Engineer: The target is a PPOX class F420-dependent enzyme from Actinomycetota.

Target sequence: MTLNPEVRRAFDSTALAHLATVLPDGSPHSIPLWVGTRGDHIVFLTGPQSRKARNLRRDPRVALSVAPADNPYQPVIVRGRVVEWIEGDAAWEIIDEISTKYIGQPYSREQDRVVLVVEAEHQTVGLT

Starting minibinder: PSALLNILIKIIVAFLKWFKKNILPGSDDADDIQDYLYQVLATKAKRFAERVESGRLGEPDPQ

Here is the predicted structure of the unmutated complex.
Amino acid sequence: MTLNPEVRRAFDSTALAHLATVLPDGSPHSIPLWVGTRGDHIVFLTGPQSRKARNLRRDPRVALSVAPADNPYQPVIVRGRVVEWIEGDAAWEIIDEISTKYIGQPYSREQDRVVLVVEAEHQTVGLT
Amino acid sequence: PSALLNILIKIIVAFLKWFKKNILPGSDDADDIQDYLYQVLATKAKRFAERVESGRLGEPDPQ
Repeated sequence: MTLNPEVRRAFDSTALAHLATVLPDGSPHSIPLWVGTRGDHIVFLTGPQSRKARNLRRDPRVALSVAPADNPYQPVIVRGRVVEWIEGDAAWEIIDEISTKYIGQPYSREQDRVVLVVEAEHQTVGLT
Repeated sequence: PSALLNILIKIIVAFLKWFKKNILPGSDDADDIQDYLYQVLATKAKRFAERVESGRLGEPDPQ
């Protein structure tokens, strides 16, 4: 699904996204995190054994929201699923792009990280 | 790239390694908390480094 320009702008901003995933018992889990875009996909990084990563291996469904700092009255809301897991050098290229967006430099290599690629299935921009 | 930010990131990483090993062992959310804390602390470190570097022009801080 092609990303709406407002959704792309929000996920390319320096606001945190709030990620929801599904726990093994079906209840929700949520955590704020850094995000970015790559083509028409939303991307984020995580430790491969994090709660969110374990949730997504079992159930790839996600919800993501961003309230941009410069326009907090137009939140963007995405529902979709993880369609790809990227590891190794290809992942670190994406990770460094995300890190550079938020802090102006590459991500620390002290810990293993993977990239999850989200395909949007529903996109909502504010109440407009 | 900021030399001060680079130093602060190394300190943050060292602290988070210690914190995960000594304070969070056995927590189901430990890795998620560590991911979040890195992102928040690195962002705060960036803002701090920017203020220090621009503050050499006599400009105070903050919001």

Analyst: Every structure and every effect on binding here is computed, not measured.

Engineer: What happens with Asp31Ser + Ala42Ile in the binder's second helix? Asp31 rests against the target's Gln49 and Ser50, and Ala42 against its Trp34 and Ile103.

Analyst: Predicted binding is reduced, so the start remains the baseline. Ser31 keeps only Ser50. Ile42 has the same partners as alanine, but binder Tyr38 loses contact with target Trp34 and Ser108. The branched isoleucine may crowd that area, though either substitution could be responsible.

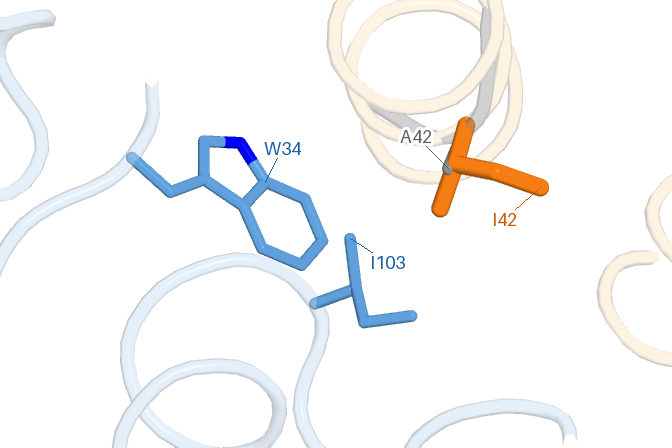
Ala42Ile, with the old side chain gray, the new one orange, and target Trp34 and Ile103 blue. These views use one predicted model apiece and draw its polar contacts as dashes; the description keeps to bonds found in a majority of the models.

Engineer: And Asp32Thr + Asp35Gly? Both aspartates form salt bridges with target Lys52. Asp32 also hydrogen-bonds to the backbone of Arg51 and Lys52, while Asp35 pairs with Arg113 and hydrogen-bonds to Thr46 and the Gly47 backbone.

Analyst: This is expected to hurt badly, and the binder cannot be placed reliably. Removing both carboxylates probably leaves this basic patch without partners, and glycine may also loosen the helix.

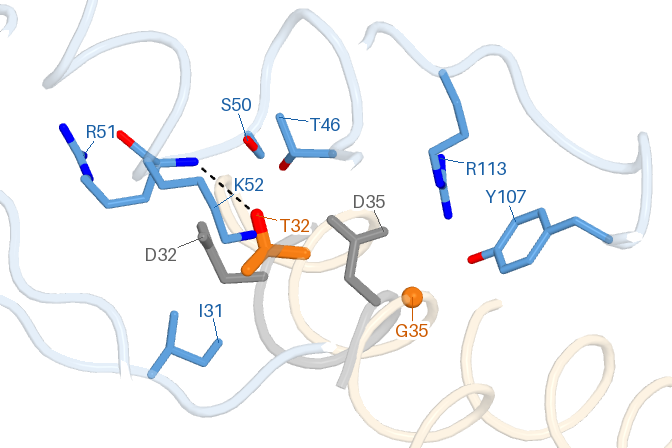
Asp32Thr + Asp35Gly, with target residues including Thr46, Arg51, Lys52 and Arg113.

Engineer: In the binder's first helix, Lys17 forms a salt bridge with target Glu110. What does Lys17Ser do?

Analyst: Predicted binding is essentially unchanged, and the baseline keeps lysine. Serine hardly reaches Glu110, so the bridge seems to add little, as is common for charge pairs exposed to water.

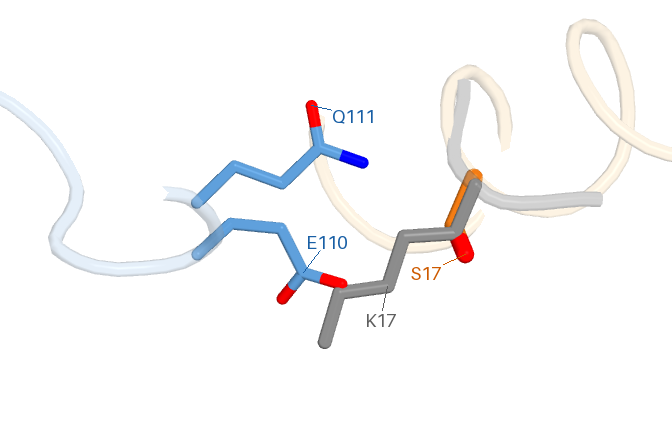
Lys17Ser, with target Glu110 and Gln111.

Engineer: Binder Ile9 only grazes target Ile103, Gln105 and Ser108. How does Ile9Tyr fare?

Analyst: It reduces predicted binding. The tyrosine does settle against Ile103 and Gln105, but binder Ala42 loses target Trp34. Accommodating the ring may shift the neighboring helix, so added contact need not mean a better fit.

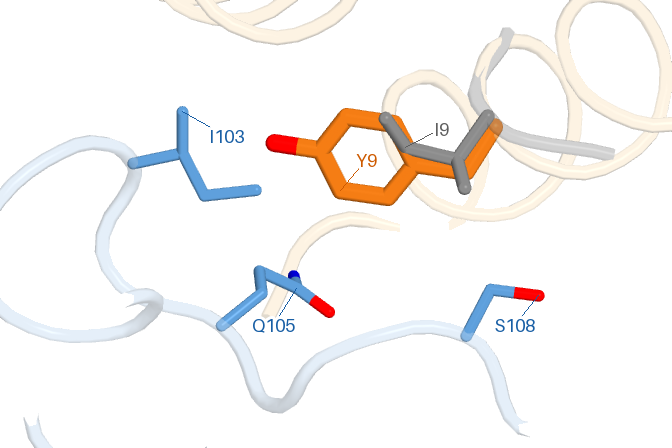
Ile9Tyr, with target Ile103, Gln105 and Ser108.

Engineer: What about Gly58Asp, at a binder position with no consistent target contact?

Analyst: Predicted binding stays about level, and the variant is set aside. The aspartate finds no partner either. Binder Ala42 again loses target Trp34, which suggests that this loss alone does not explain the Ile9Tyr result.

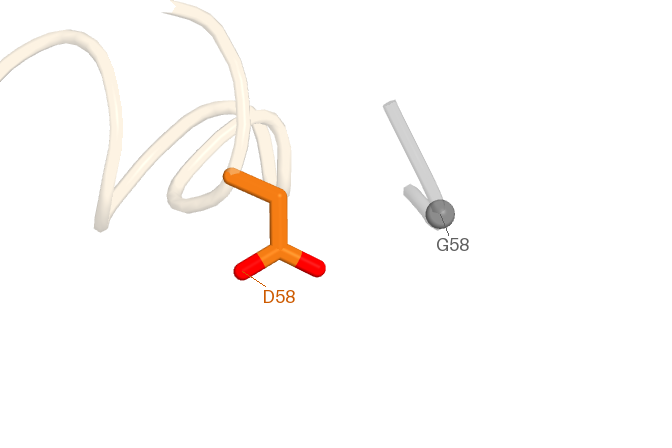
Gly58Asp, with the old binder overlaid on the new pose and no target residue near enough to draw.

Engineer: Binder Tyr36 lies against target Ile31 and Pro32. What follows from Tyr36Phe?

Analyst: There is no real change in predicted binding, so tyrosine stays. Phenylalanine covers the same nonpolar residues, suggesting that the ring makes the contact and the hydroxyl is dispensable.

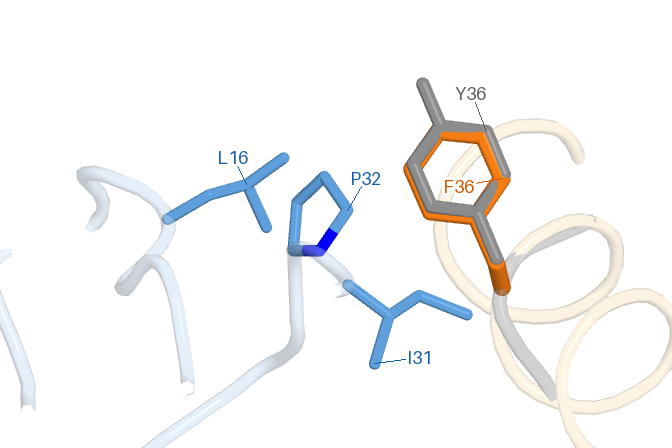
Tyr36Phe, with target Leu16, Ile31 and Pro32.

Engineer: How about Tyr38Trp + Gln39Ser? Tyr38 touches target Trp34, Tyr107 and Ser108, hydrogen-bonding to the Ser108 backbone. Gln39 touches target Leu33 and Trp34, hydrogen-bonding to the Trp34 backbone.

Analyst: The pair is expected to hurt. Trp38 keeps the aromatic neighbors but loses Ser108. Ser39 keeps its neighbors, but now bonds to Trp34 through its own backbone. Losing the original side-chain hydrogen bonds may outweigh new bonds elsewhere, though the two effects cannot be separated.

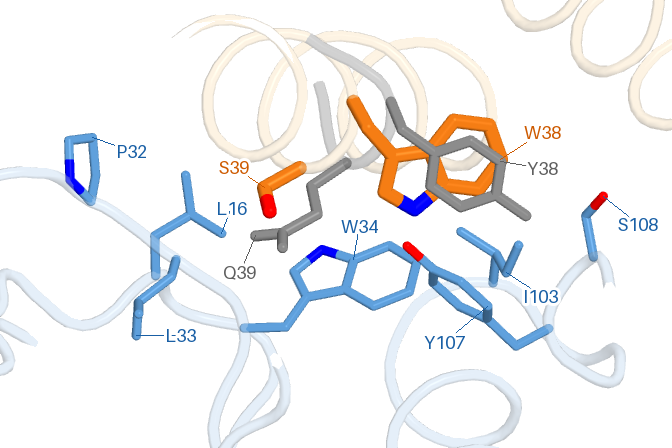
Tyr38Trp + Gln39Ser, with target residues including Leu33, Trp34, Tyr107 and Ser108.

Engineer: What does Asp31His do, where the aspartate meets target Gln49 and Ser50?

Analyst: It leaves predicted binding about the same and is not kept. Histidine touches both residues, while binder Gln34 loses its hydrogen bond to target Gln111. Position 31 apparently does not need a negative charge.

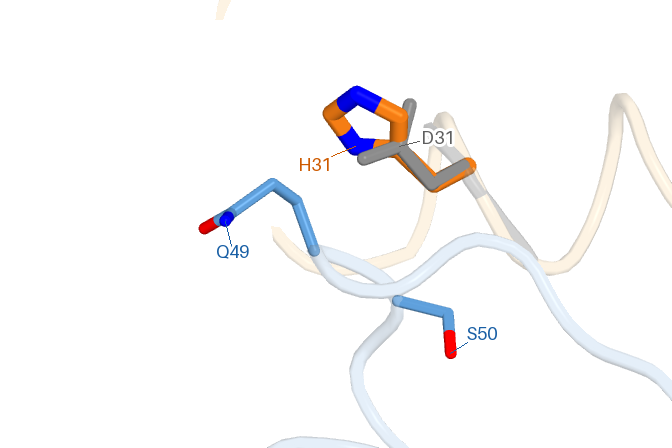
Asp31His, with target Gln49 and Ser50.

Engineer: And Asp28Ala + Asp35Glu? Asp28, in the binder's loop, forms salt bridges with target Arg51 and Arg54. Asp35 engages target Thr46, Gly47, Lys52 and Arg113.

Analyst: Predicted binding is improved, and this variant becomes the baseline. Ala28 keeps only a backbone hydrogen bond to Arg54, while binder Asp29 leaves target His29 to pair with Arg51. Glu35 loses Arg113, holds its other partners and adds packing against Thr46. Its extra methylene may seat the carboxylate more comfortably, but this variant alone cannot assign the credit.

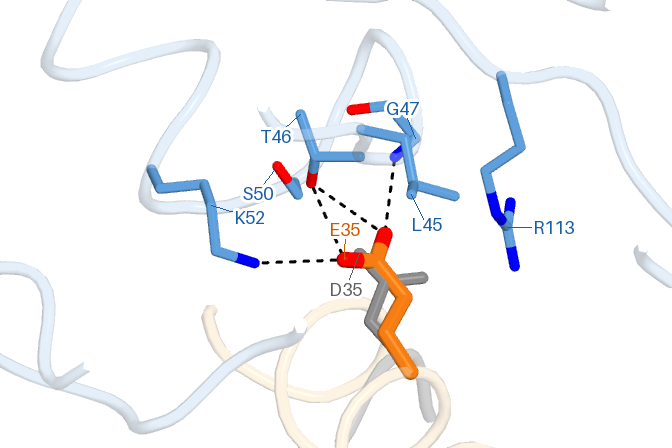
Asp35Glu, with target residues including Thr46, Gly47, Lys52 and Arg113.

Engineer: What comes of Asp31Val + Glu35Asn? Asp31 now touches target Ser50, and Glu35 holds Thr46, Gly47 and Lys52.

Analyst: Predicted binding is sharply reduced, with no dependable pose. Neutral asparagine cannot form the Lys52 salt bridge, a plausible cause given that position 31 tolerates histidine. Valine is less favorable in helices, however, and may contribute.

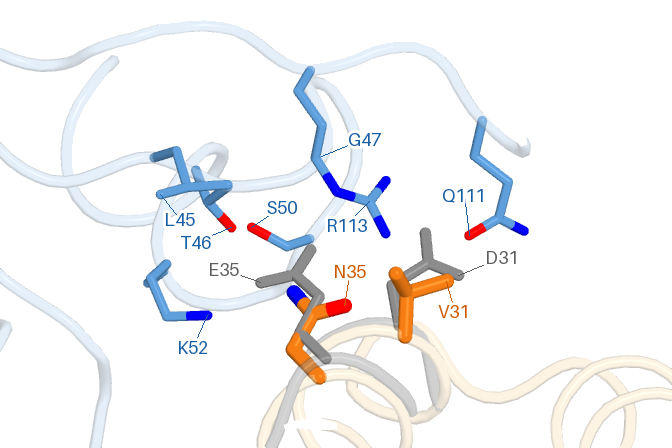
Asp31Val + Glu35Asn overlaid on the earlier pose, with target residues including Thr46, Ser50 and Lys52.

Engineer: Binder Thr43 only brushes target Trp34 and Ile103. What is the effect of Thr43Ile?

Analyst: It is expected to help, and it joins the baseline. Isoleucine nestles against target Trp34 and Tyr102, whose rings probably suit a larger nonpolar side chain better than a hydroxyl. Binder Ala42 also regains Trp34, and Glu35 picks up the salt bridge with target Arg113.

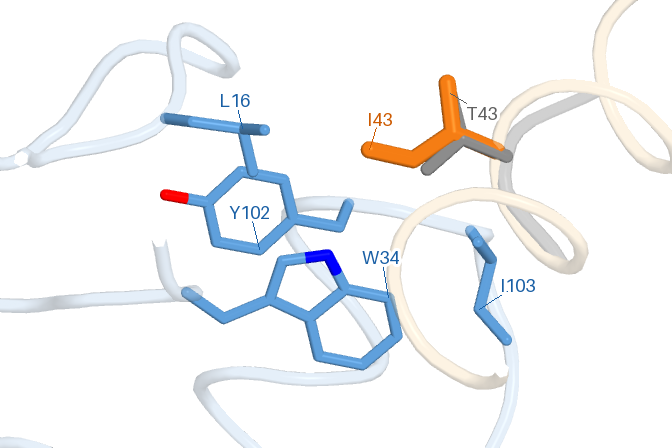
Thr43Ile, with target Leu16, Trp34, Tyr102 and Ile103.

Engineer: What about Lys17Tyr + Glu35Ser? Lys17 pairs with target Glu110, and Glu35 with Lys52 and Arg113, alongside its bonds to Thr46 and Gly47.

Analyst: Together they reduce predicted binding. Tyr17 has no lasting contact, and Ser35 manages only a hydrogen bond to Arg113. Since the Glu110 bridge appears dispensable in Lys17Ser, the short, uncharged residue at 35 is the likelier cause.

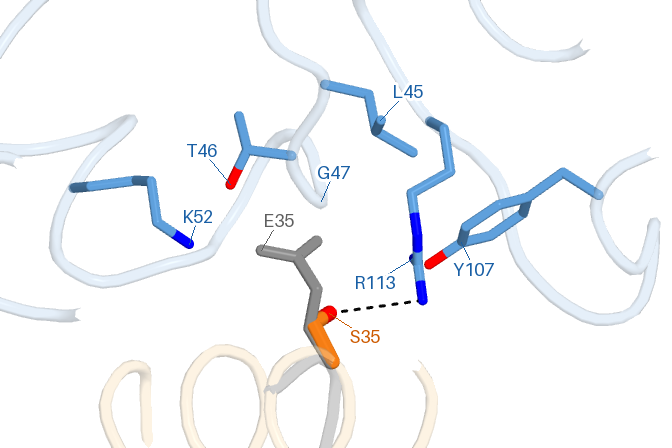
Glu35Ser, with target residues including Thr46, Gly47, Lys52 and Arg113.

Engineer: Binder Lys46 leans on target Tyr102 and Ile103. How does Lys46Leu compare?

Analyst: Predicted binding is practically unchanged, so lysine remains. Leucine touches only Ile103. Lysine's methylene chain may already supply the nonpolar surface this spot can use.

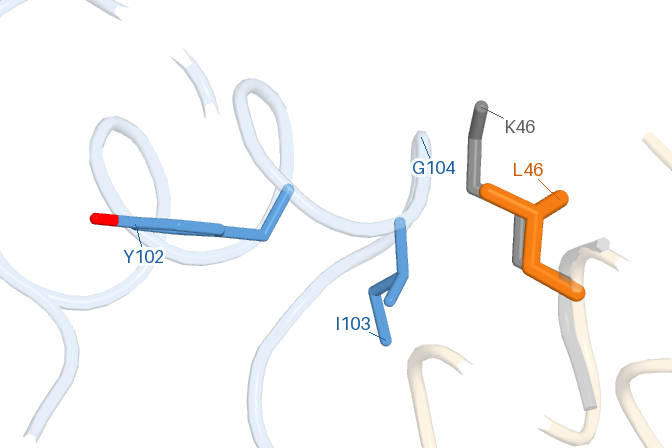
Lys46Leu, with target Tyr102, Ile103 and Gly104.

Engineer: Binder Ala28 hydrogen-bonds to target Arg54 through its backbone. What does the reversal Ala28Asp do?

Analyst: It makes little difference to predicted binding, and the baseline keeps alanine. The salt bridges to Arg51 and Arg54 return, but binder Asp29 loses Arg51, perhaps an even trade. That points to Asp35Glu as the source of the earlier paired gain.

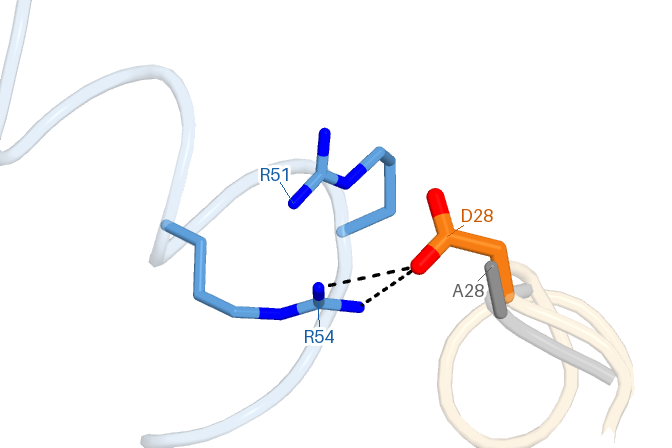
Ala28Asp, with target Arg51 and Arg54.

Engineer: And Glu35Lys + Tyr36His? Glu35 bridges target Lys52 and Arg113, while Tyr36 covers target Ile31 and Pro32.

Analyst: Predicted binding is greatly reduced, and no trustworthy pose emerges. Lysine probably meets repulsion from the basic patch, and the more polar histidine may be a poorer match for Ile31 and Pro32.

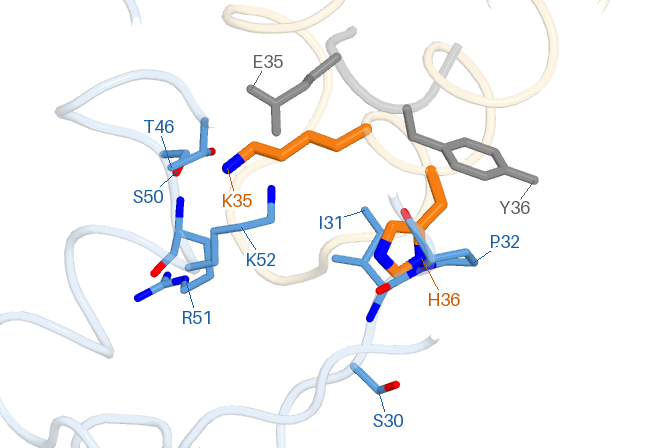
Glu35Lys + Tyr36His overlaid on the earlier pose, with target residues including Ile31, Pro32 and Lys52.

Engineer: What happens with Glu35Tyr + Tyr38Phe? Glu35 has those same salt bridges, and Tyr38 touches target Tyr107 and Ser108, bonding to the Ser108 backbone.

Analyst: This variant is expected to hurt severely. Tyr35 lies against target Leu33, Leu45 and Thr46 and bonds to the Leu45 backbone, but the salt bridges vanish. Phe38 touches Trp34 and Tyr107 and loses Ser108, while binder Asp32 loses its bond to the Lys52 backbone. The new packing apparently cannot replace these polar contacts.

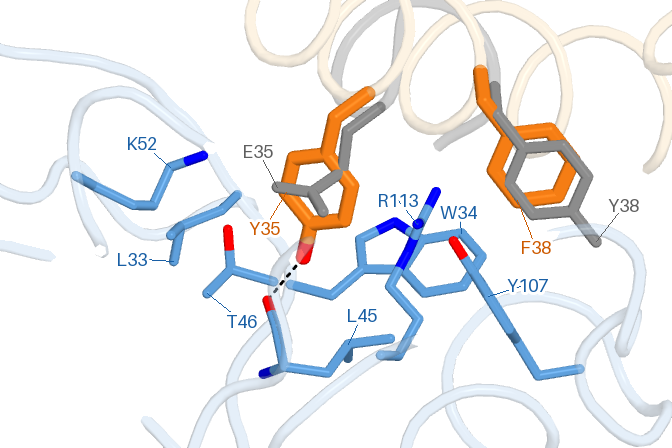
Glu35Tyr + Tyr38Phe, with target residues including Leu33, Trp34, Leu45, Thr46 and Tyr107.

Engineer: Which design ranks highest overall?

Analyst: The one carrying Asp28Ala + Asp35Glu + Thr43Ile, whose predicted binding is greatly improved over the start, with a confidently modelled interface.

Final sequence: PSALLNILIKIIVAFLKWFKKNILPGSADADDIQEYLYQVLAIKAKRFAERVESGRLGEPDPQ

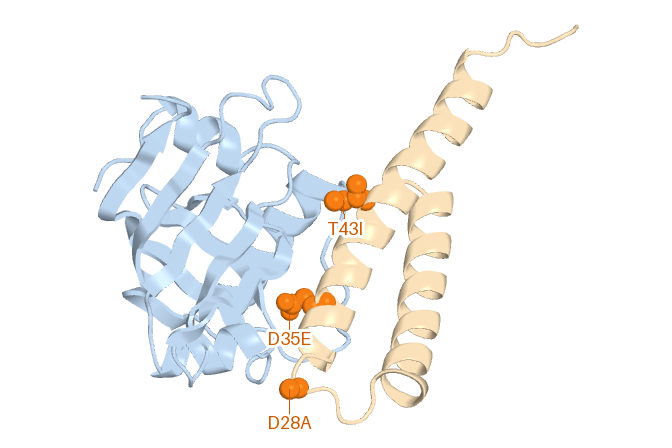
The whole final complex, with the target pale blue, the binder pale orange and the side chains that differ from the start as orange spheres.

Engineer: What does this target want from a binder?

Analyst: The predictions favor a second helix that is acidic near its start and nonpolar farther along. Binder Asp32 and Glu35 serve the target's basic patch around Lys52 and Arg113, with glutamate apparently preferred over aspartate at 35. An aromatic ring at 36 covers target Ile31 and Pro32, and Tyr38 and Gln39 supply hydrogen bonds to the target backbone. Isoleucine at 43 suits target Trp34 and Tyr102, while 42 may be best left small. Binder positions 17, 28, 31, 46 and 58 each tolerate the single substitution tried.

The predictions disfavor tyrosine at 9, replacing Tyr38 and Gln39 together and, above all, losing the acid at 35. Every variant without that acid has reduced predicted binding, although each also carries a second substitution.